Target, the DUF4314 domain-containing protein from Bacteria: MNEWERLHQQAKRYQTEYPPGTRIMLLSTGRDPNPVEDQTRGTVKVVDDIGTLHCSFDNGRSLGVVPGEDSFRKLTEEELAEEQESGMTEDQGPVMGM
Starting antibody Fv, heavy chain (HC) and light chain (LC), each numbered straight through from its first residue: VH: QVQLKQSDAELVKPGASVKISCKASGYTSTYVEFHWVKQKPEQGLDWIGYIYLLYGVSKYNEKFKDKVTLTADKSSSTASMHLNSLTSEDSAVYFCKRTHRDDFYWGQGTTLTVSS VL: DILMTQSHKFMSTSVGDRVSITCKASQDVFGFLAWYQQKPGRSPKVLIYSASYRYTGVPDRFTGSGSGTDFTLTISNVQSEDLTDYFCQQYLYPPLTFGVGTKLELK

Folding the sequences together gives this model.
Amino acid sequence: MNEWERLHQQAKRYQTEYPPGTRIMLLSTGRDPNPVEDQTRGTVKVVDDIGTLHCSFDNGRSLGVVPGEDSFRKLTEEELAEEQESGMTEDQGPVMGM
Amino acid sequence: QVQLKQSDAELVKPGASVKISCKASGYTSTYVEFHWVKQKPEQGLDWIGYIYLLYGVSKYNEKFKDKVTLTADKSSSTASMHLNSLTSEDSAVYFCKRTHRDDFYWGQGTTLTVSS
Amino acid sequence: DILMTQSHKFMSTSVGDRVSITCKASQDVFGFLAWYQQKPGRSPKVLIYSASYRYTGVPDRFTGSGSGTDFTLTISNVQSEDLTDYFCQQYLYPPLTFGVGTKLELK
């Protein structure tokens, strides 16, 4: 299998594995002069035809994560639960009458 | 610091073909895209497409796919754009742009004049 | 295709003023939005990427803001060299379309 066929298969696999909304953690950005800090969490918006994951990171950065150059992973189920629990607890108590 | 040097201005006749080149120098990576942009006088910028240097894979704006062919030479970090069947509508300044994440480098532009 | 709309082709200002140039995308581009400056006869120069991040070497009088579909480039304390053309571009969904540009002119 040549390198183009491997890239194409990887891109299709990643498009399926990382649908829009998938939460990830960036582990390293390889050789990037302006890196997003390691362990920053982000949300996949789209995976393109060459397998780049275009993400909105929680620090406000919009960046393409390049498989083969960058290291990343999905959030664990425990991490996702923590995020949902934090979001659920922010809307506390009834508001006093207006 | 990355620099992009484009080939010289071209004056060509209708029906001809032309090749515009864009050579990157300085710090380079193969995980880069070379984008091409057309700018006609008094008009905005039209995105033509890109080529991914590492694998030579291209993506085209549909309006240019029958006009343009993109190629790249990984060993020299050079991208080329081939325009066929030239008409006066192809007269423009053509820019290459190299991107890698948040690195945005533009070439100086290549003026193409198609004159009868 | 995502349409990038800059509602004003021309804007008048004076040196020292504050001016805001707007750009609207026809759909959400999730912060993959850049602003470029272009002087006559020159190539575009990136000012802002990621909607709000200033590119290296760009003066801090240039500020990008906005999210979703609505984006703004603000130039505070306008200098004479700022009186030129500004373009927005979304760079998420091919074709990676540009706005038609806004020319900033002396009042």
Nothing here was measured: the structures were modelled, and every change in binding was a prediction.

The first round combined three replacements, HC Tyr50 to His, HC Arg101 to Pro and LC Tyr91 to His. The result ranked far lower than the starting design, which remained the working design. Arg101, in CDR-H3, had packed on the target's Leu63 and formed salt bridges with its Glu69 and Asp70. Tyr50 in CDR-H2 and Tyr91 in CDR-L3 had only grazed Ile50 and Ser62 of the target. The model did not settle on a reliable pose for the triple variant, so its new contacts could not be read. Proline has no charge to offer two acidic residues, which probably hurt, but the three replacements were never separated.

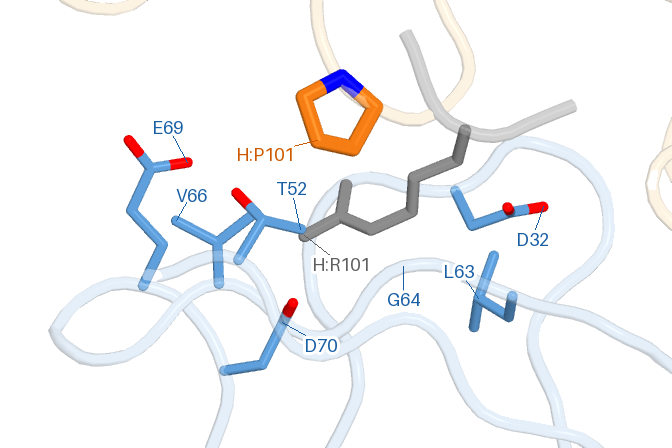
HC Arg101 to Pro, with the old side chain in gray, the new one in orange and target residues including Leu63, Glu69 and Asp70 in blue. In every panel, a dashed line is a polar contact in that particular model; some don't hold up in repeat predictions, and the text doesn't count them.

The next round made one replacement, HC Tyr55 to Leu in CDR-H2. It ranked level with the working design and was not carried forward. Tyr55 had packed on Glu3 and Leu7 in the target's helix. Leu55 kept the contact with Leu7, added one with Ile50, and its backbone hydrogen-bonded to Trp4. One greasy contact seems to have stood in for another, since this patch of the target offers several hydrophobic side chains.

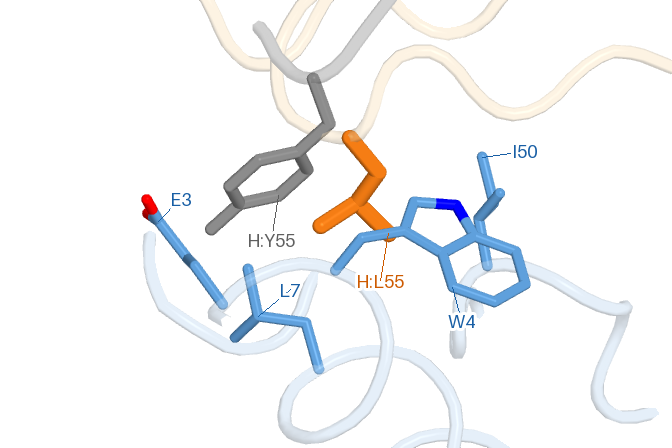
HC Tyr55 to Leu, drawn with Glu3, Trp4, Leu7 and Ile50 of the target.

Two light-chain residues changed together in the third round, LC Tyr53 to Asp in CDR-L2 and LC Leu92 to Asn in CDR-L3. The pair ranked lower, and the working design stayed as it was. Tyr53 had packed on the target's Arg61 and hydrogen-bonded to the backbone of Asn59, while Leu92 had packed on Val46 and His54. Asp53 found a salt bridge with Lys45 and a hydrogen bond to Ser62, but Asn92 held no lasting contact. The whole pose also shifted, costing HC Lys59 its salt bridge with Asp49 and LC Phe30 its packing on Lys45. A polar Asn was probably a poor stand-in for Leu beside Val46, although the shift makes it hard to assign blame.

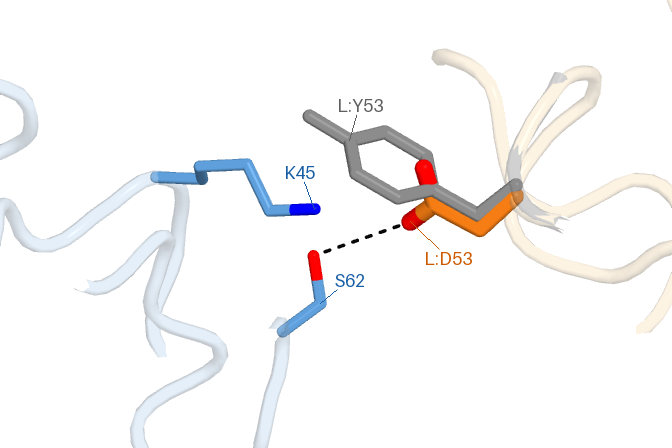
LC Tyr53 to Asp, with the old binder laid onto the new pose and Lys45 and Ser62 of the target drawn.

HC Asp103 to Asn, in CDR-H3, was the only replacement in the following round. It ranked higher and became the new working design. Asp103 had scarcely met the target, making slight contact with Pro33. Asn103 packed on Pro33 and hydrogen-bonded to the target's Asp32 and Asn34. The likely reason is charge: a neutral amide can sit beside Asp32 without the repulsion an acid would feel there.

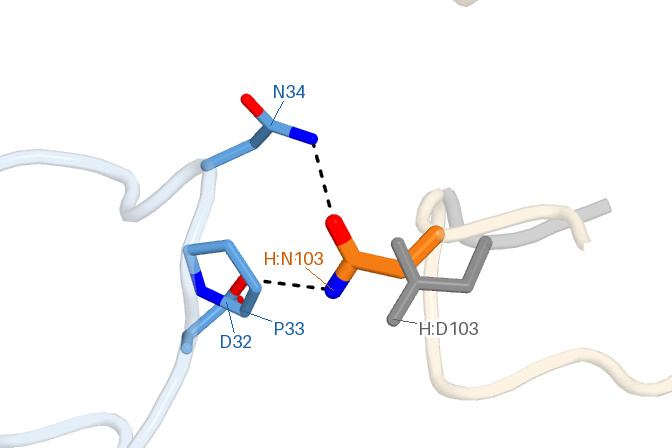
HC Asp103 to Asn, drawn with Asp32, Pro33 and Asn34 of the target.

The same position was changed again in round five, this time HC Asn103 to Tyr. This version ranked lower, so Asn103 stayed. Tyr103 kept a hydrogen bond to Asp32, made another to the backbone of Asn34, and packed on Asp32, Pro33 and Leu63. On paper that was more contact than Asn had made. The one listed loss was LC Ser50's packing on the target's Arg61, and the contacts do not really explain the drop.

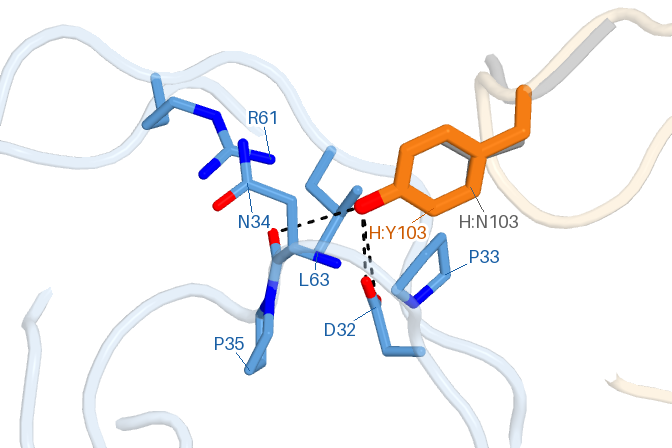
HC Asn103 to Tyr, with the old binder laid onto the new pose and target residues including Asp32, Pro33, Asn34 and Leu63 drawn.

Round six paired LC Tyr49 to Leu, a framework position, with LC Ser50 to Arg in CDR-L2. Together they ranked far lower and were dropped. Tyr49 had packed on Arg61 of the target, and Leu49 held nothing steadily. Ser50 had also packed on Arg61 and had hydrogen-bonded to the backbone of Ser62; Arg50 only packed on Ser62. Backbone hydrogen bonds from LC Phe30 and LC Gly31 to the same strand disappeared too. Placing a second positive charge near the target's Arg61 was probably unfavorable, though the share owed to each replacement is unknown.

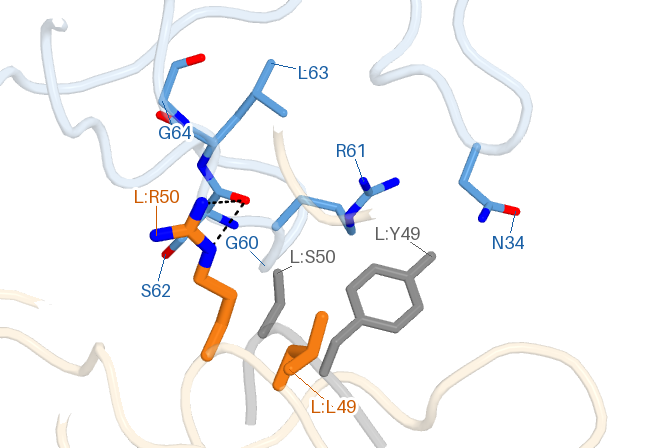
LC Ser50 to Arg and LC Tyr49 to Leu, drawn with target residues including Gly60, Arg61 and Ser62.

LC Tyr91 to Leu, in CDR-L3, was then tried alone. It ranked about even with the working design, which was kept. Tyr91 had only brushed Ser62 of the target, and Leu91 made no steady contact, so there was little to lose.

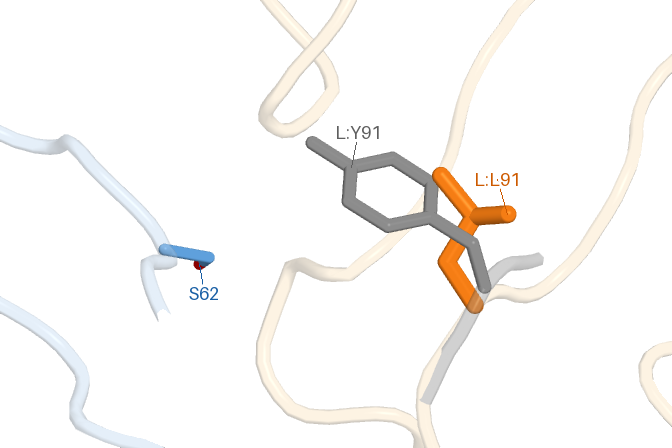
LC Tyr91 to Leu, drawn with Ser62 of the target.

Round eight brought HC Tyr55 to Phe, HC Arg101 to Lys and LC Phe30 to Glu. The trio ranked about the same as the working design and went no further. Phe55 packed on Glu3 and Leu7 just as Tyr55 had. Lys101 kept the salt bridges with Glu69 and Asp70 but exchanged the one with Asp32 for packing. In CDR-L1, Glu30 kept Phe30's packing on Lys45 and its backbone hydrogen bonds to Ser56 and Ser62, and added a salt bridge with Lys45. Each replacement preserved most of the old contacts, which fits the flat result.

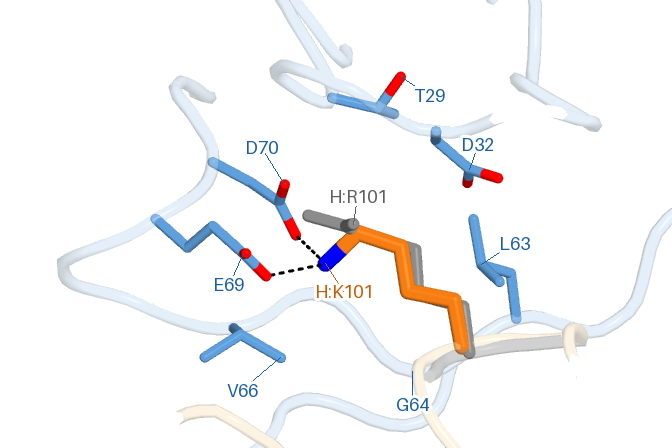
HC Arg101 to Lys, drawn with target residues including Asp32, Leu63, Glu69 and Asp70.

In round nine, HC Ser58 to Thr in CDR-H2 was combined with LC Tyr93 to Arg in CDR-L3. The pair ranked far lower and was not kept. Residue 58 had no steady contact with the target before or after. Tyr93 had packed on Val46, whereas Arg93 held nothing, and neighboring LC Leu92 lost its packing on His54. A charged side chain was probably a poor match for Val46, but the two replacements were not tested apart.

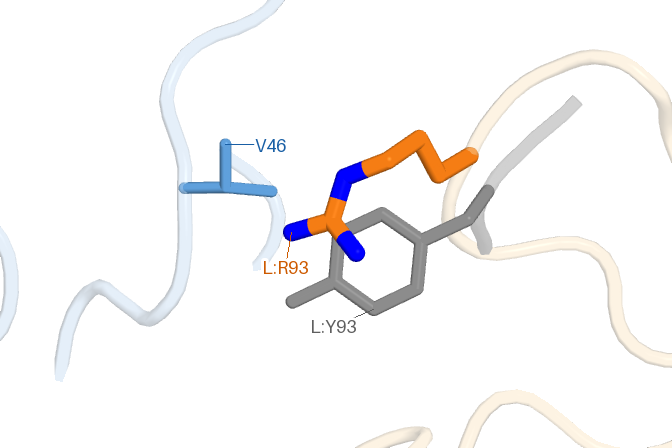
LC Tyr93 to Arg, drawn with Val46 of the target.

Three heavy-chain replacements came next: HC Tyr31 to Asn, HC Tyr55 to Thr and HC Asn103 to Arg. The combination ranked level, and the working design was unchanged. In CDR-H1, Tyr31 had packed on Val66, Gly68 and Glu69 and hydrogen-bonded to the backbone of Gly68; Asn31 kept only Glu69, through packing and a hydrogen bond. Thr55 packed on Trp4 and Leu7, with a backbone hydrogen bond to Trp4. Arg103 kept the packing on Pro33 but lost the hydrogen bonds to Asp32 and Asn34. Several light-chain contacts with Arg61 also went, while HC Glu33 and HC Tyr50 gained packing on Ile50. These gains and losses may have offset one another.

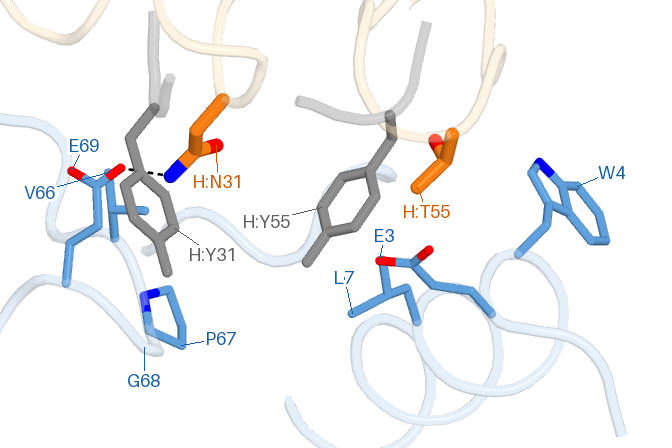
HC Tyr31 to Asn and HC Tyr55 to Thr, drawn with target residues including Trp4, Leu7, Gly68 and Glu69.

Round eleven joined HC Tyr31 to Met with LC Ser50 to Tyr. The pair ranked far lower and was set aside. Met31 still packed on Val66, Gly68 and Glu69 but lost the hydrogen bond to Gly68's backbone. Tyr50 moved off Arg61 and Ser62 to pack on Lys45 and Val46. The pose shifted, and the salt bridges from HC Lys59 to Asp49 and from HC Asp102 to Arg61 were lost. The bulk of Tyr in place of a small Ser may have forced the shift, but the pair does not prove it.

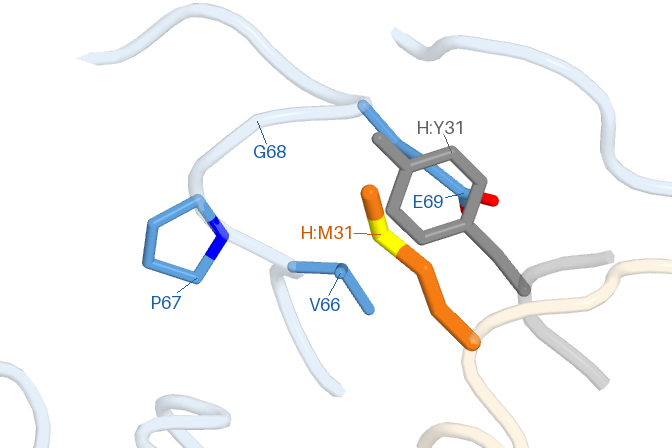
HC Tyr31 to Met, drawn with Val66, Pro67, Gly68 and Glu69 of the target.

HC Arg101 to Lys returned in the next round, now with LC Tyr53 to Phe. The pair ranked higher and became the working design. Lys101 again held Glu69 and Asp70 by salt bridges and packed on Asp32 and Leu63. Phe53 gave up the hydrogen bond to Asn59's backbone but still packed on Gly60 and Arg61. LC Tyr49 gained a hydrogen bond to Asn34 as HC Asn103 lost its own. The aromatic ring at LC 53 may matter more than the hydroxyl, though the credit cannot be divided.

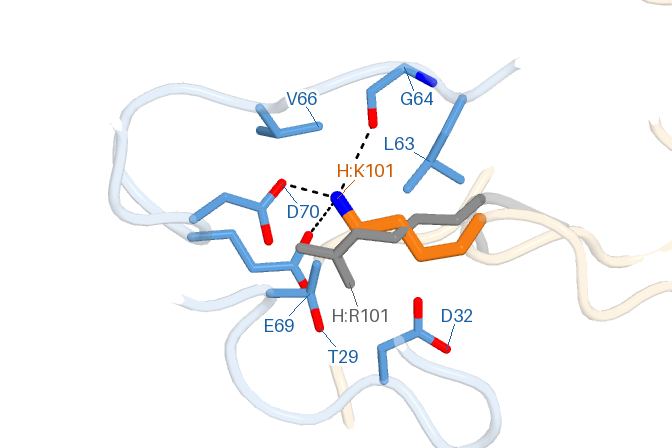
HC Arg101 to Lys, drawn with target residues including Asp32, Leu63, Glu69 and Asp70.

Round thirteen introduced HC Ser29 to Tyr in CDR-H1, HC Gly56 to Leu in CDR-H2 and LC Gly31 to Asn in CDR-L1. This version ranked higher and was carried forward. Ser29 had barely reached Glu69, while Tyr29 hydrogen-bonded to it and packed on Arg31 of the target. Leu56, like Gly56, had no steady contact. Gly31 had offered only a backbone hydrogen bond to Ser62; Asn31 kept that, packed on Ser62, and hydrogen-bonded to Ser56 and the backbones of Gly60 and Arg61. A polar side chain probably suited this polar strand edge, but no variant isolated any of the three.

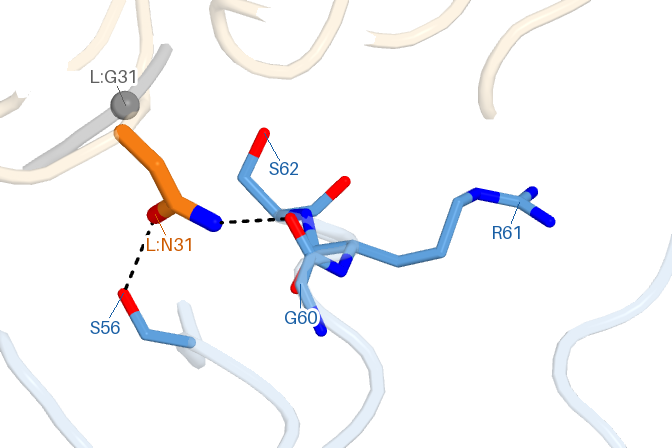
LC Gly31 to Asn, drawn with Ser56, Gly60, Arg61 and Ser62 of the target.

HC Phe104 to Gln, at the end of CDR-H3, followed on its own. It ranked about the same, and Phe104 was retained. Neither side chain had a steady contact with the target, consistent with the lack of change.

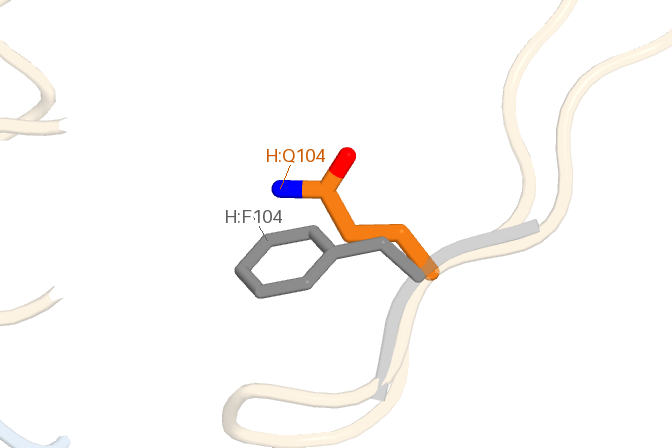
HC Phe104 to Gln, where no target residue is close enough to be drawn.

That replacement was then repeated alongside HC Tyr52 to Leu and HC Leu54 to Glu, both in CDR-H2. The trio also ranked level and was not adopted. Tyr52 had packed on Ile50, which Leu52 barely reached; residues 54 and 104 stayed clear of the target. HC Tyr31 lost its contacts with Gly68 and HC Val57 its packing on Ile50, yet the ranking hardly moved, and the contacts do not say why.

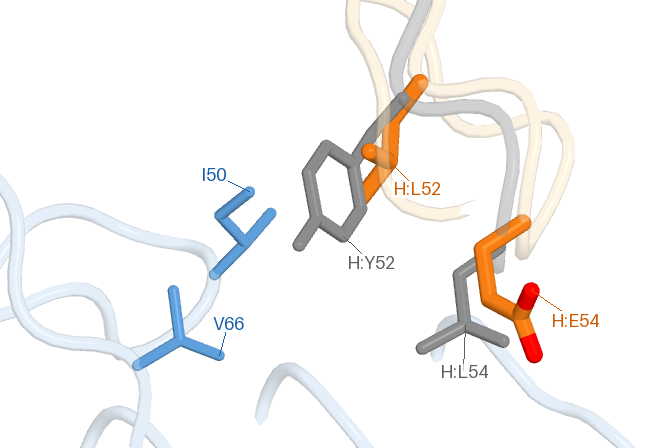
HC Tyr52 to Leu and HC Leu54 to Glu, drawn with Ile50 and Val66 of the target.

The best design overall was therefore the one from round thirteen, which ranked far higher than the start: VH: QVQLKQSDAELVKPGASVKISCKASGYTYTYVEFHWVKQKPEQGLDWIGYIYLLYLVSKYNEKFKDKVTLTADKSSSTASMHLNSLTSEDSAVYFCKRTHKDNFYWGQGTTLTVSS VL: DILMTQSHKFMSTSVGDRVSITCKASQDVFNFLAWYQQKPGRSPKVLIYSASFRYTGVPDRFTGSGSGTDFTLTISNVQSEDLTDYFCQQYLYPPLTFGVGTKLELK

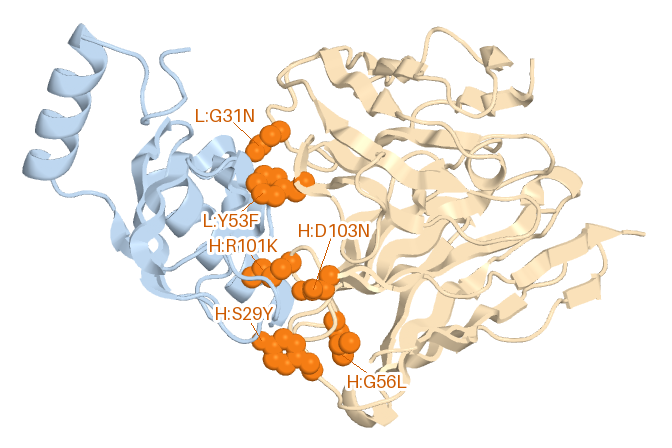
The whole final complex, with the target in pale blue, the binder in pale orange, and side chains that differ from the start as orange spheres.

For this target, the predictions favored a basic side chain at HC 101, facing Glu69 and Asp70: Lys served in place of Arg, while Pro appeared only in a triple that failed to give a reliable pose. At HC 103, a small neutral Asn beside Asp32 and Pro33 was favored over Asp and Tyr, both compared singly. HC 55 accepted Leu alone, and Phe or Thr in company, against Trp4 and Leu7. On the light chain, the case was strongest for keeping Ser50 small near Arg61 and Ser62, since Arg and Tyr there each belonged to pairs that ranked far lower. An aromatic at LC 53, Asn at LC 31, and hydrophobic or aromatic residues at LC 92 and 93 against Val46 also looked favorable, but all were judged only in combinations. Polar or charged replacements facing Val46 were best avoided, as was added positive charge near Arg61. LC 91 and HC 104 appeared to be freer positions, where a single replacement changed little.